Side-chain choices for a minibinder against a tRNA ligase phosphodiesterase domain

This site on a tRNA ligase phosphodiesterase domain-containing protein posed a mixed chemical problem: covering aromatic and aliphatic side chains while satisfying the charges and backbone groups among them. All complex structures were predicted, and effects on binding were computed from them rather than measured.

Target sequence: MQPSTSKGILWGVIQSPLTIPKRYPYGTPHHITLQFGVEREDWKHLEGVEFQASTLYEAWNSKIQAMTVRIPPSIPCQIKTPHISISWRDGVKPYESNLMLASEFDSQIIVSAYKFKIEFLEWIA

Starting binder, 92 residues: GLSEEDREFAREIVESARSVYDDGGFSSEEDQDLVLDALEAVGDYLMSNGRDVLSDQVNFDIIMEALFNLFFNSDNFEEFRERFDRFLAQYN

Modelled complex:
Amino acid sequence: MQPSTSKGILWGVIQSPLTIPKRYPYGTPHHITLQFGVEREDWKHLEGVEFQASTLYEAWNSKIQAMTVRIPPSIPCQIKTPHISISWRDGVKPYESNLMLASEFDSQIIVSAYKFKIEFLEWIA
Amino acid sequence: GLSEEDREFAREIVESARSVYDDGGFSSEEDQDLVLDALEAVGDYLMSNGRDVLSDQVNFDIIMEALFNLFFNSDNFEEFRERFDRFLAQYN
Repeated sequence: MQPSTSKGILWGVIQSPLTIPKRYPYGTPHHITLQFGVEREDWKHLEGVEFQASTLYEAWNSKIQAMTVRIPPSIPCQIKTPHISISWRDGVKPYESNLMLASEFDSQIIVSAYKFKIEFLEWIA
Repeated sequence: GLSEEDREFAREIVESARSVYDDGGFSSEEDQDLVLDALEAVGDYLMSNGRDVLSDQVNFDIIMEALFNLFFNSDNFEEFRERFDRFLAQYN
């Protein structure tokens, strides 16, 4: 087998239930993206690391709900607005949180924190 | 993987989203629909034409998340295009 040079996604997978009430019928909060299009060997030292992310604000529009978070400085993140998608309407997808956060949304400050575990998703087989 | 022709076609699909950056934002419903439509079209294309090299864990939703991250974490279309070209190169 060749040494891995795979590219992929580094993300934090939530380790406990997110306690914020859902606004929409669909959604299972799963992860916060940290890095994408990155080489696994460059990030292997972070796999399995657990961290806490404090909440900044809940954000929602007519279609989707997300929670924005502060990533600890020790965890490198290339995402301008780190977030976890919470819930959405039928026919909406969790990646639409990026569009919402770049446009117009309602928000509410929430003071909490949640635990995440870093995992790597390989893009190429 | 993707041939050079496939990569060129994918680049042409995303070109339709250039005007969203030129409009200065994503507040209009028309611009939001245009971004969603363009990125879904290229996502469908990449899933259909690059599937042979993708890890079993990569599905359409994960491709779309990557495309949205590329788009919304870029400051202008030129930056997005450069990142998108590097993204396509991993299909070689």

Variant 1 introduced S55P in a binder loop, where serine hydrogen-bonded to the backbone of target E122 and W123. It scored below the starting design, the initial running best. Proline rested against target W123, I124 and A125 without those bonds, probably because it lacks both a hydroxyl and a backbone NH.

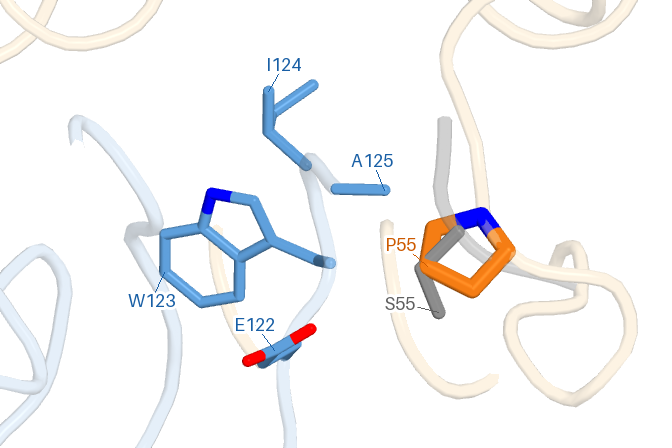
S55P beside target E122 to A125, with the old side chain gray, the new one orange and target residues blue. These views use one predicted model apiece and draw its polar contacts as dashes; the description keeps to bonds found in a majority of the models.

Variant 2 combined L70W, F72R and Y91E. L70 had touched target F36, F72 had covered target N98, L99 and A102, and Y91 had grazed target W123. The calculation strongly disfavored the set and gave no reliable placement. Crowding or charge on a hydrophobic surface could have been responsible.

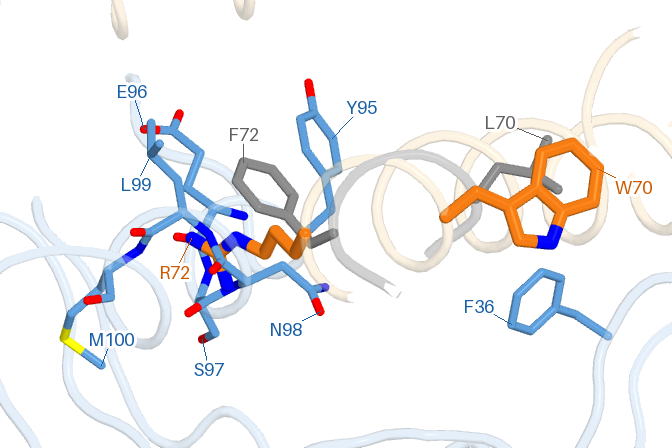
F72R and L70W overlaid on the earlier pose, near target F36, N98 and L99.

Variant 3 made F26G, E40D and D61H. Originally F26 contacted target A102, E40 brushed target Y95, and D61 formed a salt bridge with target K93. It was predicted to bind far worse. Its position was uncertain, although removing an aromatic ring and a charge pair were plausible costs.

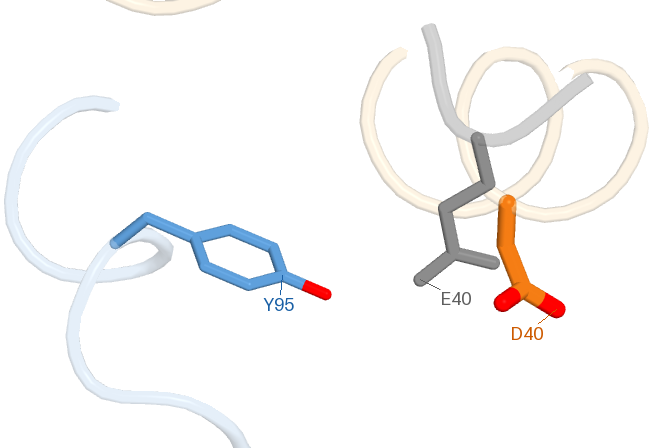
E40D overlaid on the earlier pose, beside target Y95.

Variant 4 tried L36E in the binder's second helix, where leucine just reached target Y95 and E96. The change was predicted to be neutral. Glutamate touched target L99 but approached the negative E96, so packing and repulsion may have cancelled.

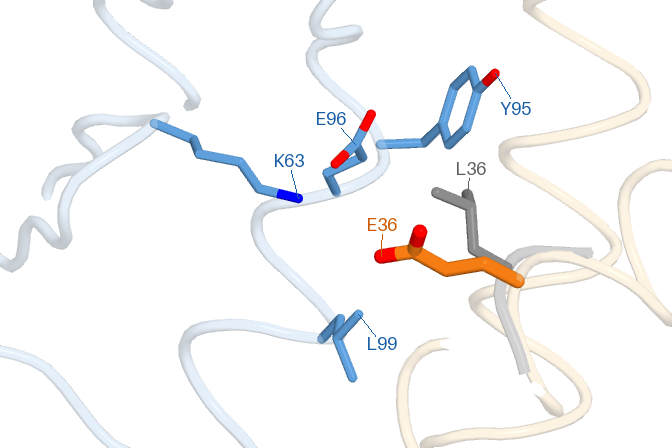
L36E among target K63, Y95, E96 and L99.

Variant 5 carried L54S, E65K and F72L. L54 had rested on target W123, E65 had hydrogen-bonded to target H31 and T33, and F72 had lain against the target helix around L99. It scored far below the running best, with no dependable pose. Lysine cannot replace glutamate as a hydrogen-bond acceptor, which possibly contributed.

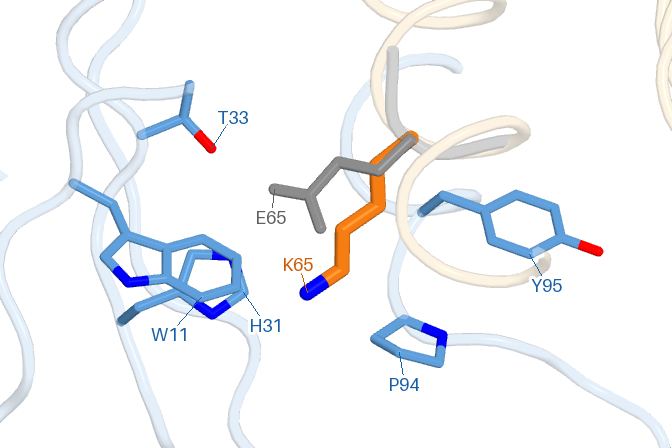
E65K overlaid on the earlier pose, near target W11, H31 and T33.

Variant 6 brought N69W, D75W and Y91V. N69 had touched target F36, D75 had paired with target K80, and Y91 had skimmed target W123. These changes were expected to hurt considerably. Binder W69 reached target T33, F36 and I79, but W75 found no steady partner and V91 only grazed target I124. Losing the salt bridges to target K80 and K93 may have outweighed the added packing.

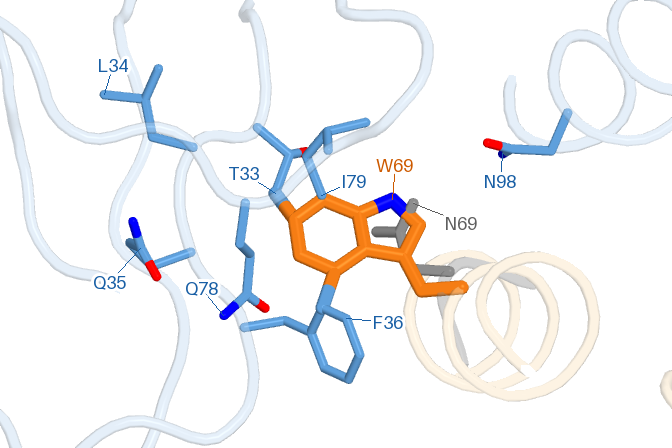
N69W near target T33, F36 and I79.

Variant 7 tested Y91M alone, replacing the tyrosine at the fringe of target W123. It scored about level with the running best. Methionine brushed target I124, while binder L54 and I62 lost contact with target W123, suggesting some tolerance in this packing.

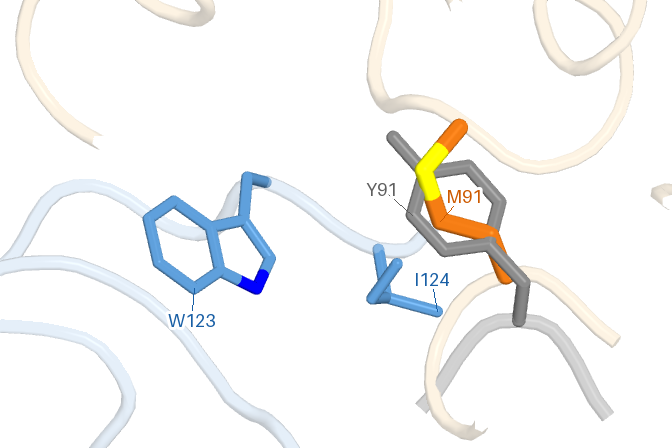
Y91M beside target W123 and I124.

Variant 8 joined S55P with F68Y and R81E. S55 had bonded to the target backbone, F68 had contacted target Y95 and N98, and R81 had no regular target partner. The combination was predicted to be strongly deleterious. Tyrosine kept the same neighbors, while proline again lost serine's hydrogen bonds, a likely part of the penalty.

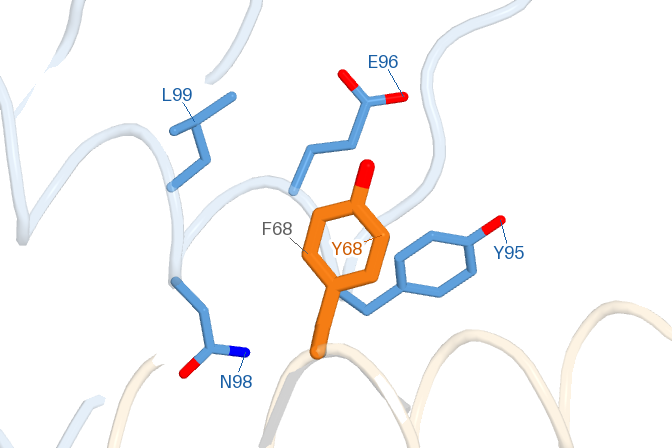
F68Y near target Y95 and N98.

Variant 9 contained F26L, Q57D and F68Y, at positions that had touched target A102, L121, and Y95 with N98, respectively. The calculation disfavored it. Binder L26 shifted to target L99, while the other two kept their partners. These modest differences did not reveal a cause.

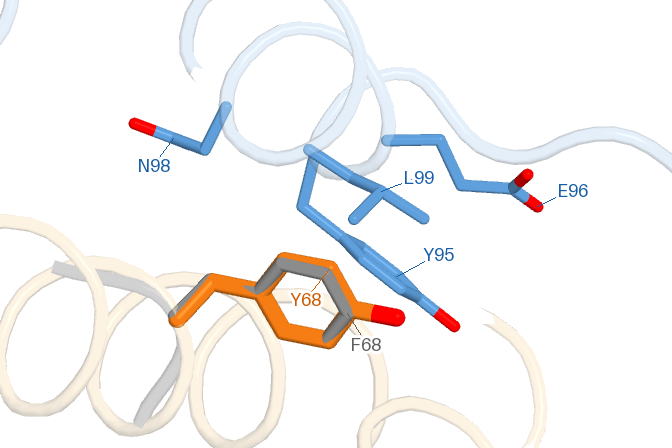
F68Y with target Y95, E96, N98 and L99.

Variant 10 made F72M, replacing the ring against target N98, L99 and A102. Predicted binding was essentially unchanged. Methionine retained the first two contacts, suggesting that a flexible hydrophobic chain could stand in for the ring.

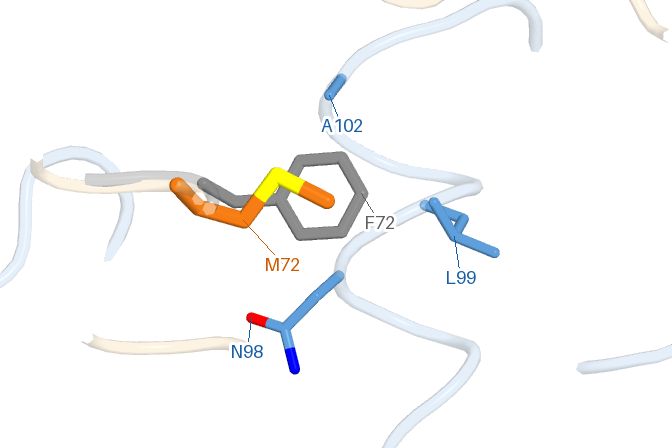
F72M beside target N98, L99 and A102.

Variant 11 introduced F26S, I62Y and N69Y. F26 had met target A102, I62 target L121 and W123, and N69 target F36. It scored far below the running best and could not be placed confidently. Two larger side chains may have crowded the binder's third helix against the target.

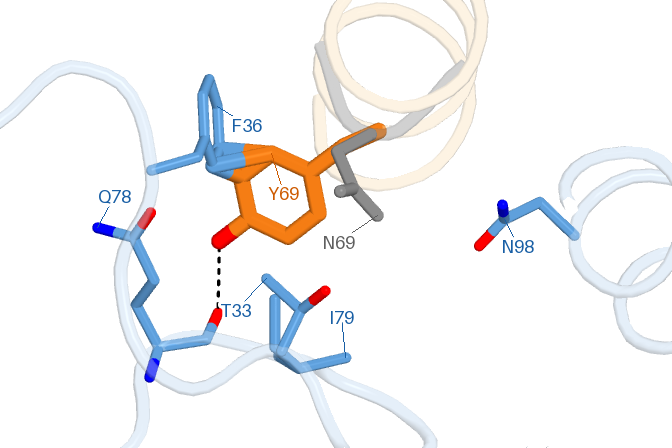
N69Y near target T33, F36 and I79.

Variant 12 combined L54A, E65D and D75T, altering the binder's packing against target W123, hydrogen bonds to target H31 and T33, and salt bridge with target K80. It was predicted to bind much worse. No trustworthy arrangement emerged, perhaps because the shortened side chains could not reach their partners.

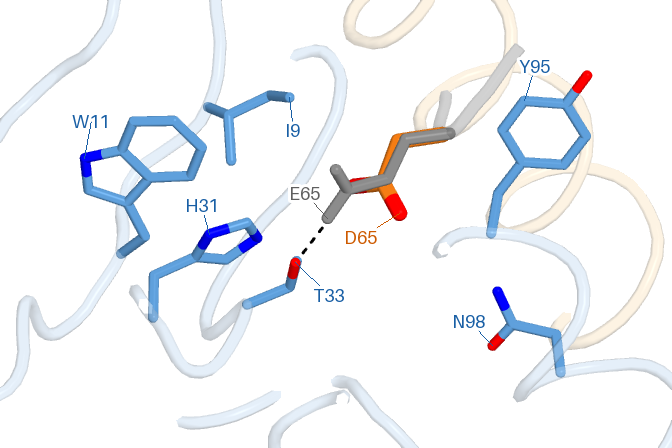
E65D near target W11, H31 and T33.

Variant 13 made only S74D, at a loop serine in marginal contact with target K80. The calculation strongly disfavored it, leaving the pose unresolved. An acid near lysine might look attractive, and the contacts did not explain this result.

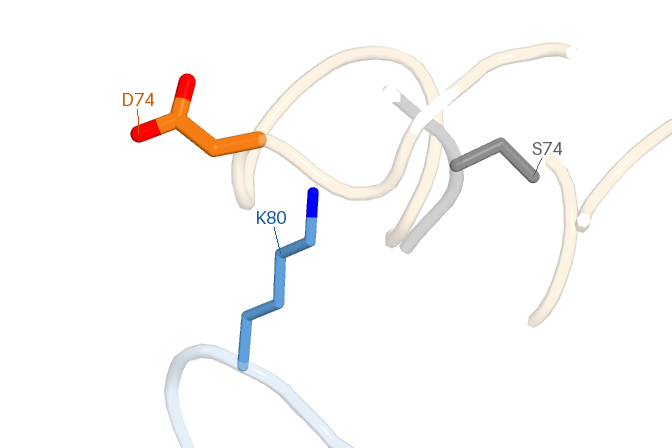
S74D overlaid on the earlier pose, beside target K80.

Variant 14 tried S55E at the serine bonded to the backbone of target E122 and W123. This was expected to hurt badly. Glutamate made no lasting contact, and neighboring binder V53 and L54 lost theirs. Together with the proline result, this suggested that the strand edge suited a small hydrogen-bond donor.

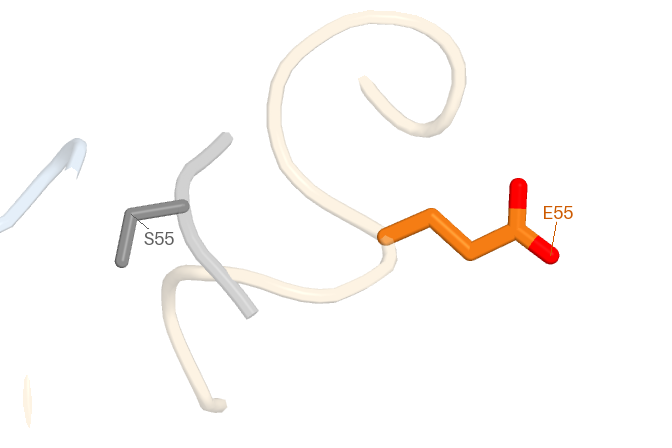
S55E with the old binder overlaid on the new pose.

Variant 15 carried L36R, V58I and M64L. L36 had grazed target Y95 and E96, V58 had touched target W123, and M64 had touched target Y95. It scored above the starting design and became the running best. Binder R36 formed a salt bridge with target E96 and lay against Y95, despite the target's positive K63 nearby. Binder I58 added target L121, and L64 added target K93. Charge pairing and fuller packing probably helped, though no change was isolated.

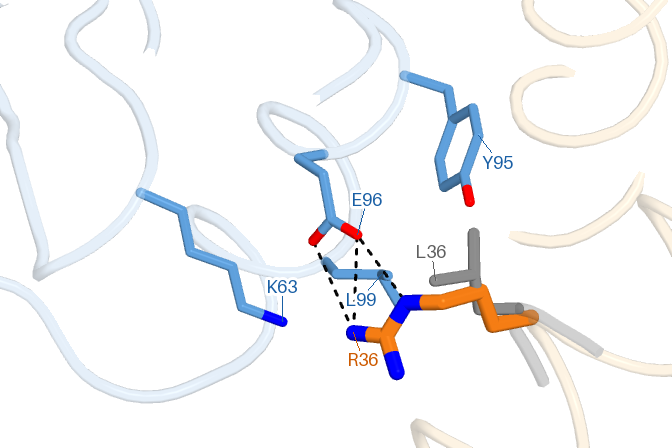
L36R among target K63, Y95, E96 and L99.

Variant 16 added I63M to that design, where isoleucine contacted target W123. The predicted effect was neutral, and the change was not kept. Methionine held the same contact, apparently an adequate hydrophobic substitute, although binder Y91 lost the hydrogen bond and packing it now made with that tryptophan.

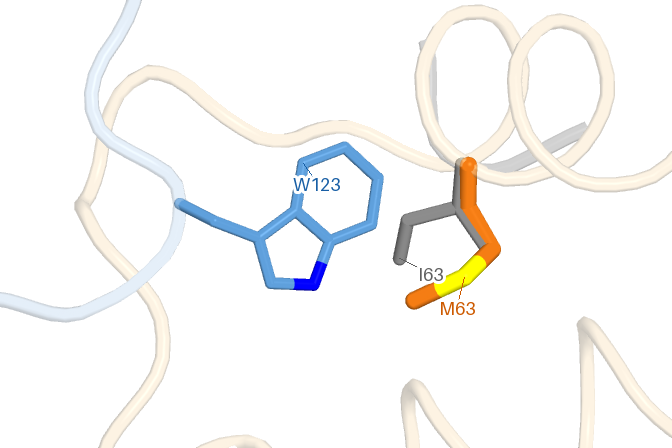
I63M beside target W123.

Variant 17 made E40H, F72L and N73V. In the running best, E40 hydrogen-bonded to target Y95, F72 covered target N98, L99 and A102, and N73 touched target F36 and I79 while bonding to the backbone of target K80. The set was predicted to be highly deleterious. Histidine preserved its contacts, but leucine kept only target N98 and valine only target F36. Thinner packing and the missing hydrogen bond were likely contributors.

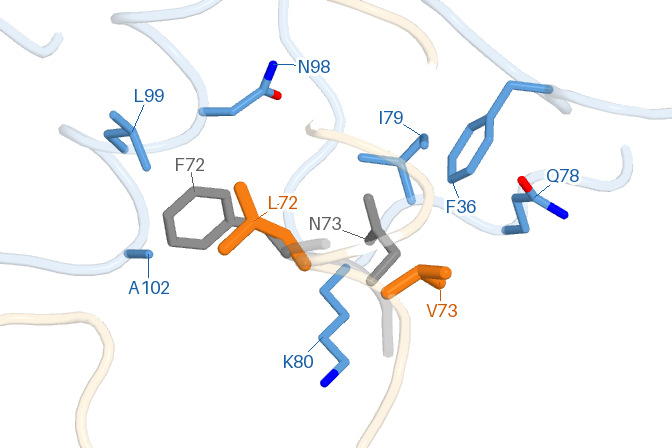
F72L and N73V near target F36, I79, K80, N98, L99 and A102.

Variant 18 introduced S27L at a loop serine that lightly touched target S103. The calculation favored it over the running best, and it was kept. Leucine nestled against target A102 and S103 and made a backbone-to-backbone hydrogen bond with A102, while binder F26 moved to target S103 and E104. The larger side chain probably helped seat the loop.

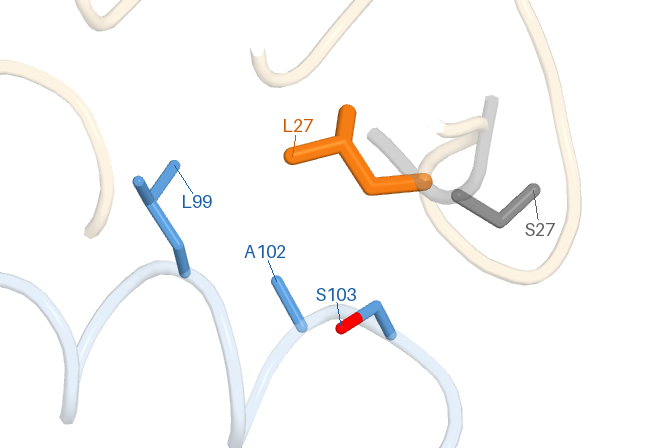
S27L near target L99, A102 and S103.

The overall best was variant 18, carrying S27L, L36R, V58I and M64L. It was predicted to bind far better than the start, with a confidently modelled interface.

Final binder: GLSEEDREFAREIVESARSVYDDGGFLSEEDQDLVRDALEAVGDYLMSNGRDVLSDQINFDIILEALFNLFFNSDNFEEFRERFDRFLAQYN

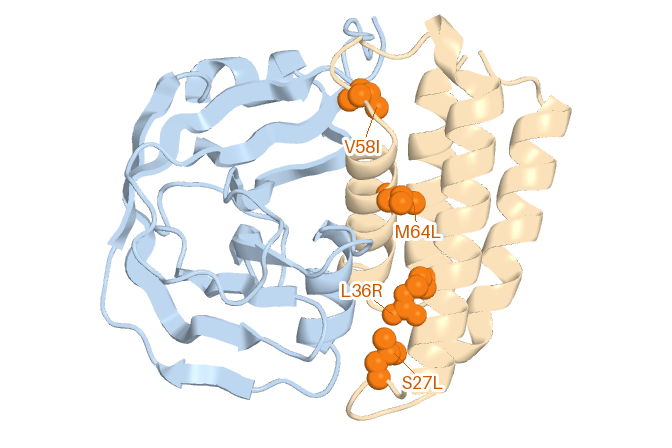
The whole final complex, with the target pale blue, the binder pale orange and changed side chains as orange spheres.

The predictions favored hydrophobic binder residues at 54, 58, 62 and 63 around target W123, and at 64, 68 and 72 along the target surface from K93 to A102. Methionine was tolerated at binder positions 63, 72 and 91. Leucine was favored at binder position 27, as was arginine at 36, facing target E96, when accompanied by I58 and L64.

The favored designs also kept the binder's polar anchors: S55 on the backbone of target E122 and W123, E65 at target H31 and T33, D61 at target K93, and N73 and D75 at target K80. The clearest changes to avoid were S55P, S55E and S74D, each disfavored alone. Large aromatics at binder positions 62, 69 or 70, and replacements of the other anchors, were disfavored only in combinations, so their individual costs remained uncertain.